Researcher: The target is the ribosomal processing cysteine protease Prp from a Clostridiaceae bacterium: MITVKVKRRSDGFPYALSCTGHAGYAEAGADIICAAVTALATTTLSALTDIIAVEVDYHLADGDIRCEVQQTEGLSAKQREGIVLLFDTFELGCEQLARSYNNEYIKVMRAR

The starting nanobody, numbered sequentially, is: EVQLVESGGGLVQAGGSLRLSCVASGIRVRSVTLAWYRQPPGNERDWVATILLFGTKYADSVKGRFTVSRDNAKNTLYLQMNSLEPEDTATYYCWDKTKKIWGQGTLVTVSS

Computed backbone of the complex, before any changes:
Amino acid sequence: MITVKVKRRSDGFPYALSCTGHAGYAEAGADIICAAVTALATTTLSALTDIIAVEVDYHLADGDIRCEVQQTEGLSAKQREGIVLLFDTFELGCEQLARSYNNEYIKVMRAR
Amino acid sequence: EVQLVESGGGLVQAGGSLRLSCVASGIRVRSVTLAWYRQPPGNERDWVATILLFGTKYADSVKGRFTVSRDNAKNTLYLQMNSLEPEDTATYYCWDKTKKIWGQGTLVTVSS
């Protein structure tokens, strides 16, 4: 089971994600569900740094992906909109993936 | 405070090589997008290369001759310049896309 969380401020602004565990769909290296979640997470991470241009703290390990925007104060309106879009799209992608496999391999949690 | 300090510029003959360094403070080079620009005498700054989280991009005029890299332990961005041409004569700047901060520049002069 992969647990997916998006962390949000009290005003709802998303600033971090985590993907922990393994889907258990297939062996490591052949698990297409683990690969899909990894692709969604690392694309979100790259877009935050390379497109939105914000500083990101991250950890990339087997079964443990974490990404956090370092500074959420002083962001431009365009940056804030982009961050919301990226995290909402990431969450949407993970939810679609979870449903495609009958919610057996991925759990998307509504974290505060 | 974010600071970027370039070094390694100098006079070199055409066909020669030079390595530029950009030492960063106040940011971590692994967590942000950094780039090299150059300003030829009497001209505007031109983009040279960008180091992305998981890749690199180059201006067509330098592809195959220039290589951008980073050393996370030294918090330093590098530009390796090979097969230098007189047209490469410029002041070279590193740039932090996140903070929109320039270094002071380092002059490269390529003699024919």

Modeller: All structures and binding effects here are computed estimates, untested by experiment.

Researcher: The nanobody's Val32 touches target Glu55, and its Leu52 touches target Asp50. If I introduce Val32His+Leu52Asn, does predicted binding go down?

Modeller: Yes, it drops sharply, and no reliable complex emerges. Both hydrophobic side chains turn polar, which may disturb how the loops sit. The starting design remains our template, the best so far.

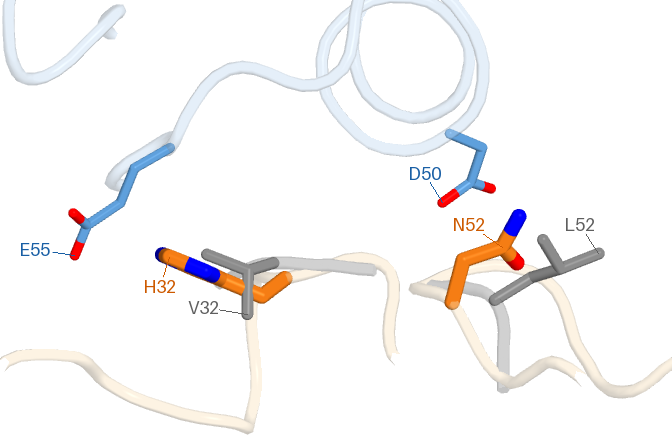
Val32His+Leu52Asn overlaid on the template pose near Asp50 and Glu55, with old side chains gray, new ones orange and target residues blue. The close-ups each come from a single predicted structure, whose polar contacts are dashed; the discussion ignores those that don't recur across predictions.

Researcher: Arg28 forms salt bridges with target Glu55 and Asp57, while Arg30 rests against target Tyr58. Should I expect Arg28Asn+Arg30Leu to leave binding intact, or change it?

Modeller: Change it, much for the worse, in the prediction. The docking becomes uncertain, plausibly because two positive charges disappear beside an acidic strand.

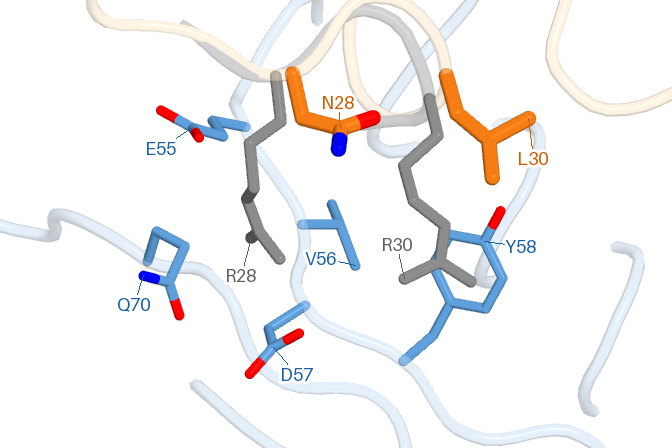
Arg28Asn+Arg30Leu overlaid on the template pose near target Glu55, Asp57 and Tyr58.

Researcher: For those same arginines, determine whether modelled binding rises after Arg28Thr+Arg30Tyr.

Modeller: No, it falls steeply, again without a dependable pose. An aromatic ring could suit target Tyr58, but neither replacement can form a salt bridge.

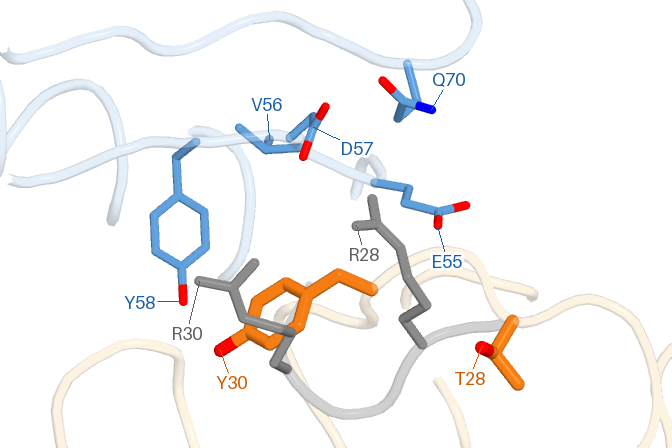
Arg28Thr+Arg30Tyr overlaid on the template pose near target Glu55, Asp57 and Tyr58.

Researcher: Ser31 touches target Glu55 and hydrogen-bonds to target Val56. Leu53 contacts target Leu45 and Tyr58, and its backbone bonds to target Asp50. Would Ser31Gly+Leu53Ile be worth keeping?

Modeller: Yes, predicted binding improves, making this the template. Gly31 keeps only the backbone-to-backbone bond with Val56. Ile53 loses the Asp50 bond but adds target Thr49 to its contacts, and Arg28 gains a backbone bond to Glu55. Glycine may let CDR1 settle against the strand, though either substitution could be responsible.

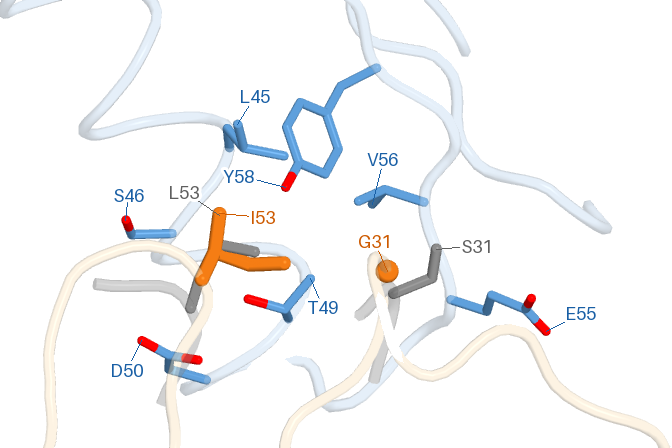
Ser31Gly+Leu53Ile beside target Leu45, Thr49, Val56 and Tyr58.

Researcher: Leu52 meets target Asp50, and Ile53 meets target Leu45, Thr49 and Tyr58. If I introduce Leu52Ile+Ile53Leu, does computed binding go down?

Modeller: Yes, drastically, and the nanobody has no convincing placement. Leu53 was accommodated at the start, so I suspect Ile52, whose branch next to the backbone may crowd CDR2.

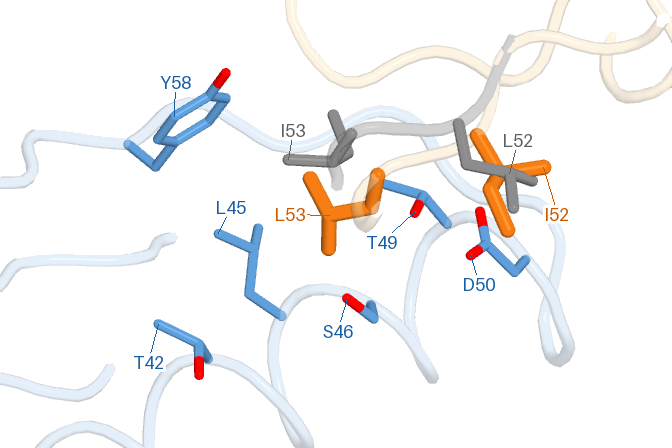
Leu52Ile+Ile53Leu overlaid on the template pose near target Leu45, Thr49 and Asp50.

Researcher: Gly31 pairs with target Val56's backbone, and Ile53 has those same three contacts. Should Gly31Tyr+Ile53Val preserve binding, or change it?

Modeller: It is predicted to become far weaker, with no trustworthy pose. Tyrosine may obstruct the backbone pairing, while valine may underfill the patch around target Leu45.

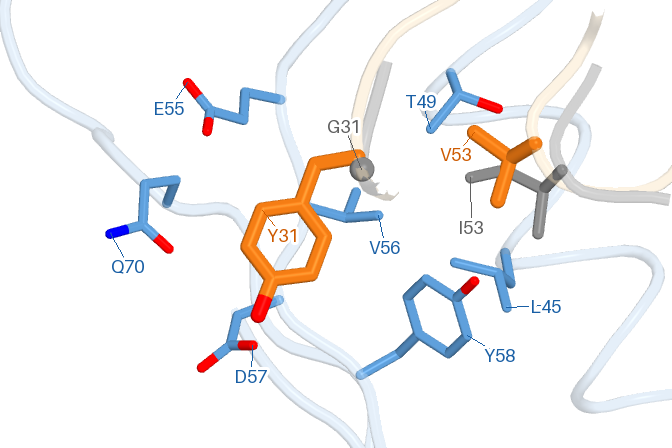
Gly31Tyr+Ile53Val overlaid on the template pose near target Leu45, Val56 and Tyr58.

Researcher: Phe54 lies against target Thr42, Leu45 and Leu60, and Thr98 against target Ala53 and Val54. Determine whether predicted binding rises after Phe54Leu+Thr98Ile.

Modeller: No, it falls. Leu54 no longer reaches Leu45. Ile98 adds contact with target Glu55, but Arg28 loses its backbone bond to that residue. The phenyl ring probably fills its hydrophobic patch better, though the effects aren't separated.

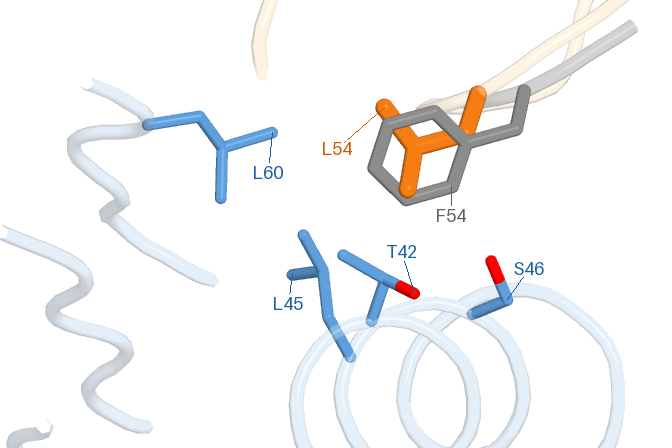
Phe54Leu beside target Thr42, Leu45 and Leu60.

Researcher: Thr33 hydrogen-bonds to target Asp50 and the backbone of target Thr49, while Thr98 touches target Ala53 and Val54. Is Thr33His+Thr98Ser worth adopting?

Modeller: Yes, modelled binding improves, and this becomes the template. His33 gives up Thr49 but both bonds to Asp50 and leans against it, while Ser98 retains only Val54. The ring's fit against the carboxylate might explain the gain, but the serine could also contribute.

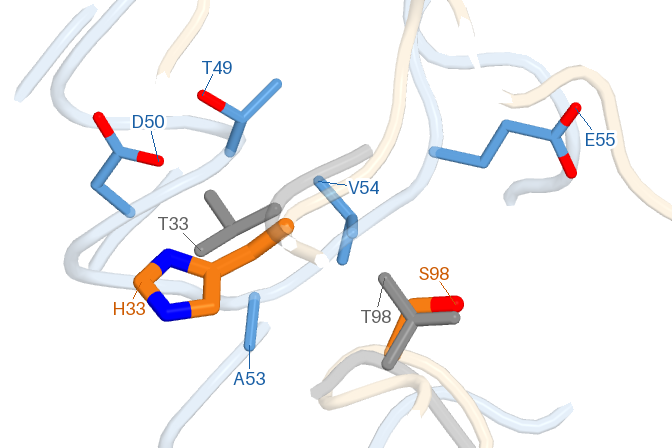
Thr33His+Thr98Ser beside target Thr49, Asp50, Ala53 and Val54.

Researcher: Leu52 touches target Asp50, and Ser98 touches target Val54. If I introduce Leu52Val+Ser98Asn, does expected binding go down?

Modeller: Yes, it drops a long way. Val52 still touches Asp50 and Asn98 adds target Ala53, although His33 stops leaning on Asp50. These small shifts hardly explain so large a loss.

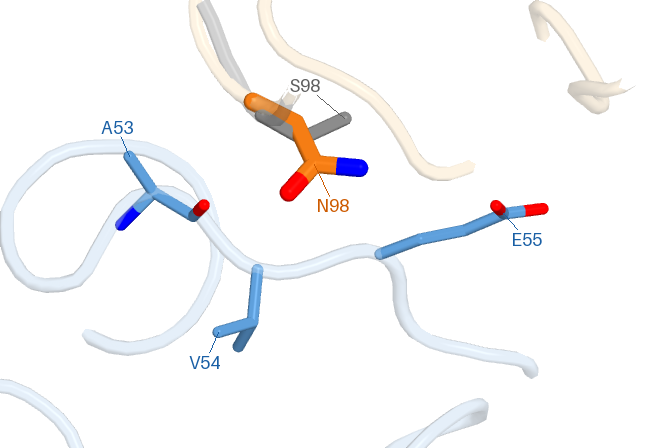
Ser98Asn beside target Ala53, Val54 and Glu55.

Researcher: Arg28 has a backbone bond to target Glu55 and a salt bridge with target Asp57, and Gly31 pairs with target Val56. Should Arg28Ala+Gly31Phe leave binding intact, or change it?

Modeller: Change it, greatly for the worse, in the model, which cannot settle on a pose. Alanine forfeits the salt bridge, and phenylalanine may push CDR1 off the strand.

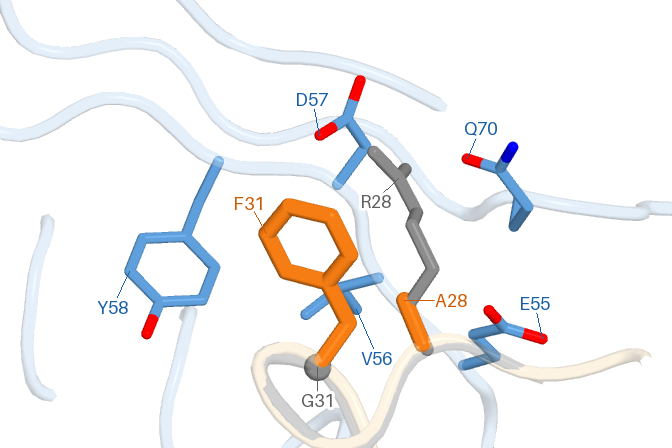
Arg28Ala+Gly31Phe overlaid on the template pose near target Glu55, Val56 and Asp57.

Researcher: With Gly31 at target Val56 and Leu52 at target Asp50, determine whether computed binding rises after Gly31Thr+Leu52Ile.

Modeller: No, it falls heavily, leaving the arrangement uncertain. Both replacements branch next to the backbone, which may strain these loops.

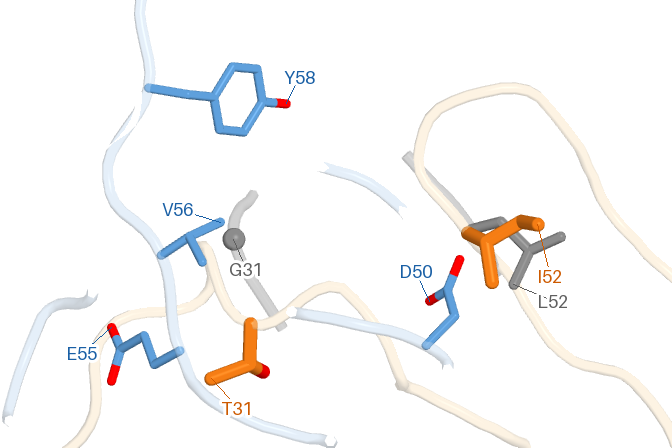
Gly31Thr+Leu52Ile overlaid on the template pose near target Asp50 and Val56.

Researcher: Ile27 touches target Glu55, and Ile53 sits among target Leu45, Thr49 and Tyr58. Would Ile27Val+Ile53Trp be worth keeping?

Modeller: No, predicted binding declines severely, and no credible complex forms. Tryptophan may be too bulky between the target's helix and strand, though the shorter Val27 could matter too.

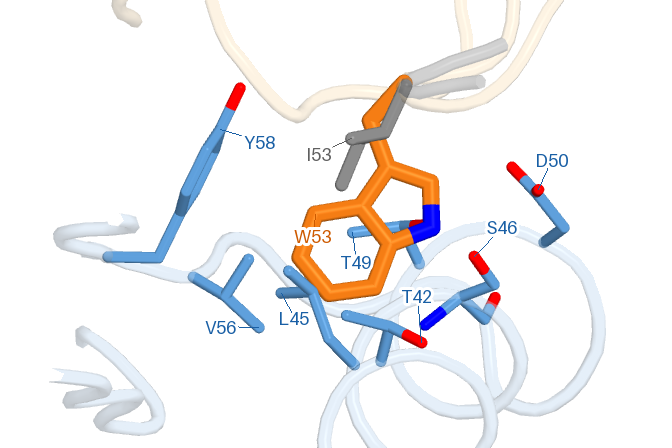
Ile53Trp overlaid on the template pose near target Leu45, Thr49 and Tyr58.

Researcher: Next to Ile53, Phe54 covers target Thr42, Leu45 and Leu60. If I introduce Ile53Trp+Phe54Thr, does modelled binding go down?

Modeller: Yes, it plunges, and the pose is unreliable. Moving the aromatic bulk along by one residue probably overfills one site and leaves the other exposed.

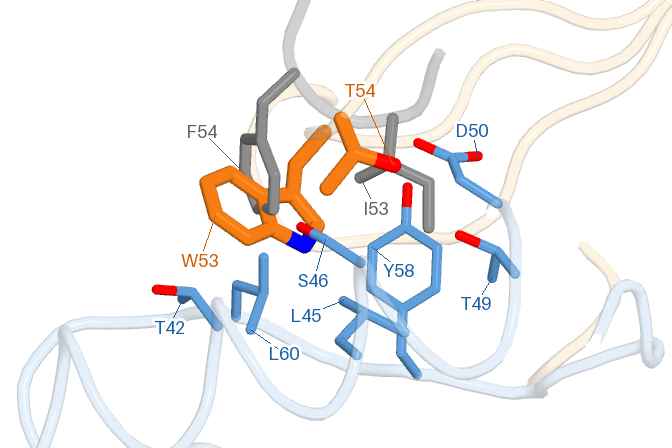
Ile53Trp+Phe54Thr beside target Thr42, Leu45, Tyr58 and Leu60.

Researcher: Gly31 pairs with target Val56, and Ile53 contacts target Leu45, Thr49 and Tyr58. Should I expect Gly31Glu+Ile53Val to preserve binding, or change it?

Modeller: Expect it to worsen greatly, with no well-defined docking. Glutamate brings bulk and negative charge near target Glu55 and Asp57, and valine again trims the hydrophobic contact surface.

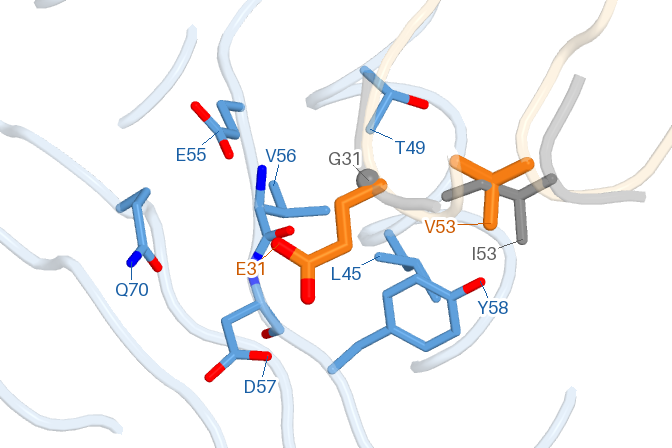
Gly31Glu+Ile53Val overlaid on the template pose near target Leu45, Glu55 and Asp57.

Researcher: Gly31 bonds to target Val56, and His33 engages target Asp50. Determine whether predicted binding rises after Gly31Asn+His33Thr.

Modeller: No, it falls sharply, and the placement is doubtful. Thr33 coexisted with Gly31 in an earlier template, so Asn31 is the likelier cause, perhaps through crowding.

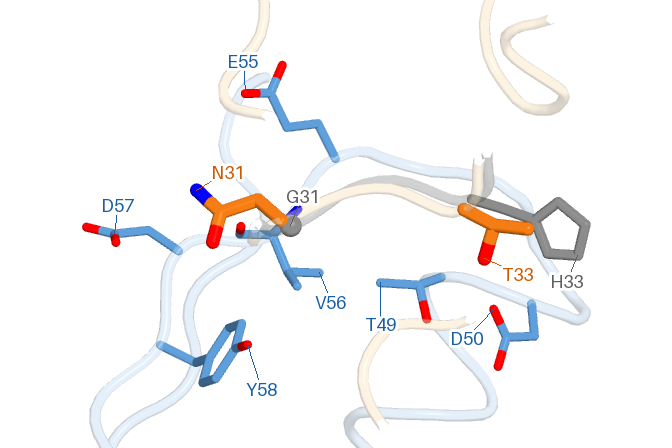
Gly31Asn+His33Thr overlaid on the template pose near target Asp50 and Val56.

Researcher: Leu52 touches target Asp50, while Lys99 only grazes target Gln71. Would Leu52Lys+Lys99Arg be worth keeping?

Modeller: Yes, computed binding improves, so this is the new template. Lys52 keeps the Asp50 contact, without a salt bridge. Arg99 forms one with target Glu55, and both hydrogen-bonds to Gln71 and rests against it. Its broad guanidinium group plausibly links the two, although the added charge at 52 may also help.

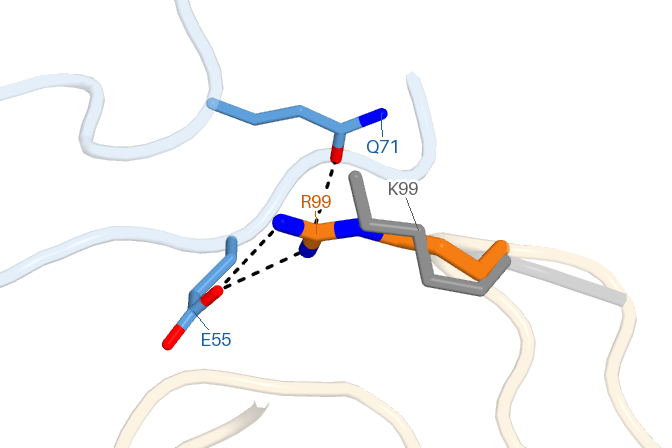
Lys99Arg beside target Glu55 and Gln71.

Researcher: Phe54 contacts target Thr42, Leu45 and Leu60, and Arg99 links target Glu55 and Gln71. If I introduce Phe54Trp+Arg99Gly, does expected binding go down?

Modeller: Yes, it drops steeply, with no secure pose. Glycine removes arginine's side-chain contacts, and tryptophan may be oversized for the patch.

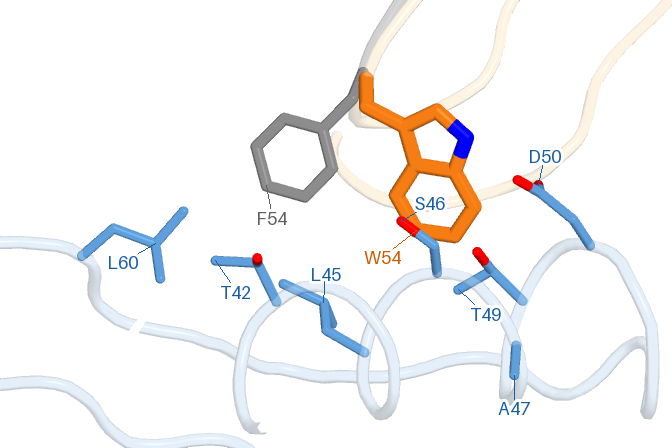
Phe54Trp overlaid on the template pose near target Thr42, Leu45 and Leu60.

Researcher: Which design is best overall?

Modeller: The candidate carrying Ser31Gly+Thr33His+Leu52Lys+Leu53Ile+Thr98Ser+Lys99Arg has a confidently modelled interface and is predicted to bind far better than the start: EVQLVESGGGLVQAGGSLRLSCVASGIRVRGVHLAWYRQPPGNERDWVATIKIFGTKYADSVKGRFTVSRDNAKNTLYLQMNSLEPEDTATYYCWDKSRKIWGQGTLVTVSS

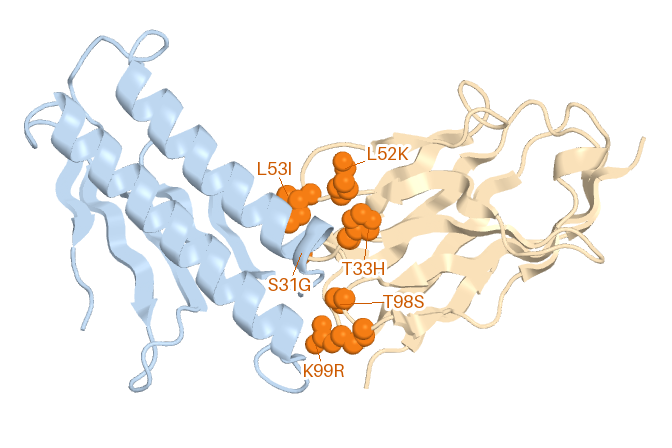
The final complex, with the target pale blue, the nanobody pale orange and substituted side chains as orange spheres.

Researcher: What does this target want from a binder?

Modeller: The predictions favor positive and hydrogen-bonding side chains around its acidic residues: Arg28 at target Asp57, Arg99 at target Glu55 and Gln71, and His33, Lys52 and Lys97 around target Asp50. Along the target's strand, they favor Gly31 pairing with Val56, Arg30 against Tyr58, and Ile27 and Val32 against Glu55. The patch around target Leu45 suits the hydrophobic Ile53 and Phe54, while a small Ser98 suffices at target Val54.

They disfavor removing the arginines, putting anything larger than serine at 31, using valine, isoleucine or asparagine at 52, and shrinking or enlarging 53 and 54. Every substitution came with a partner, so these single-position preferences remain inferences.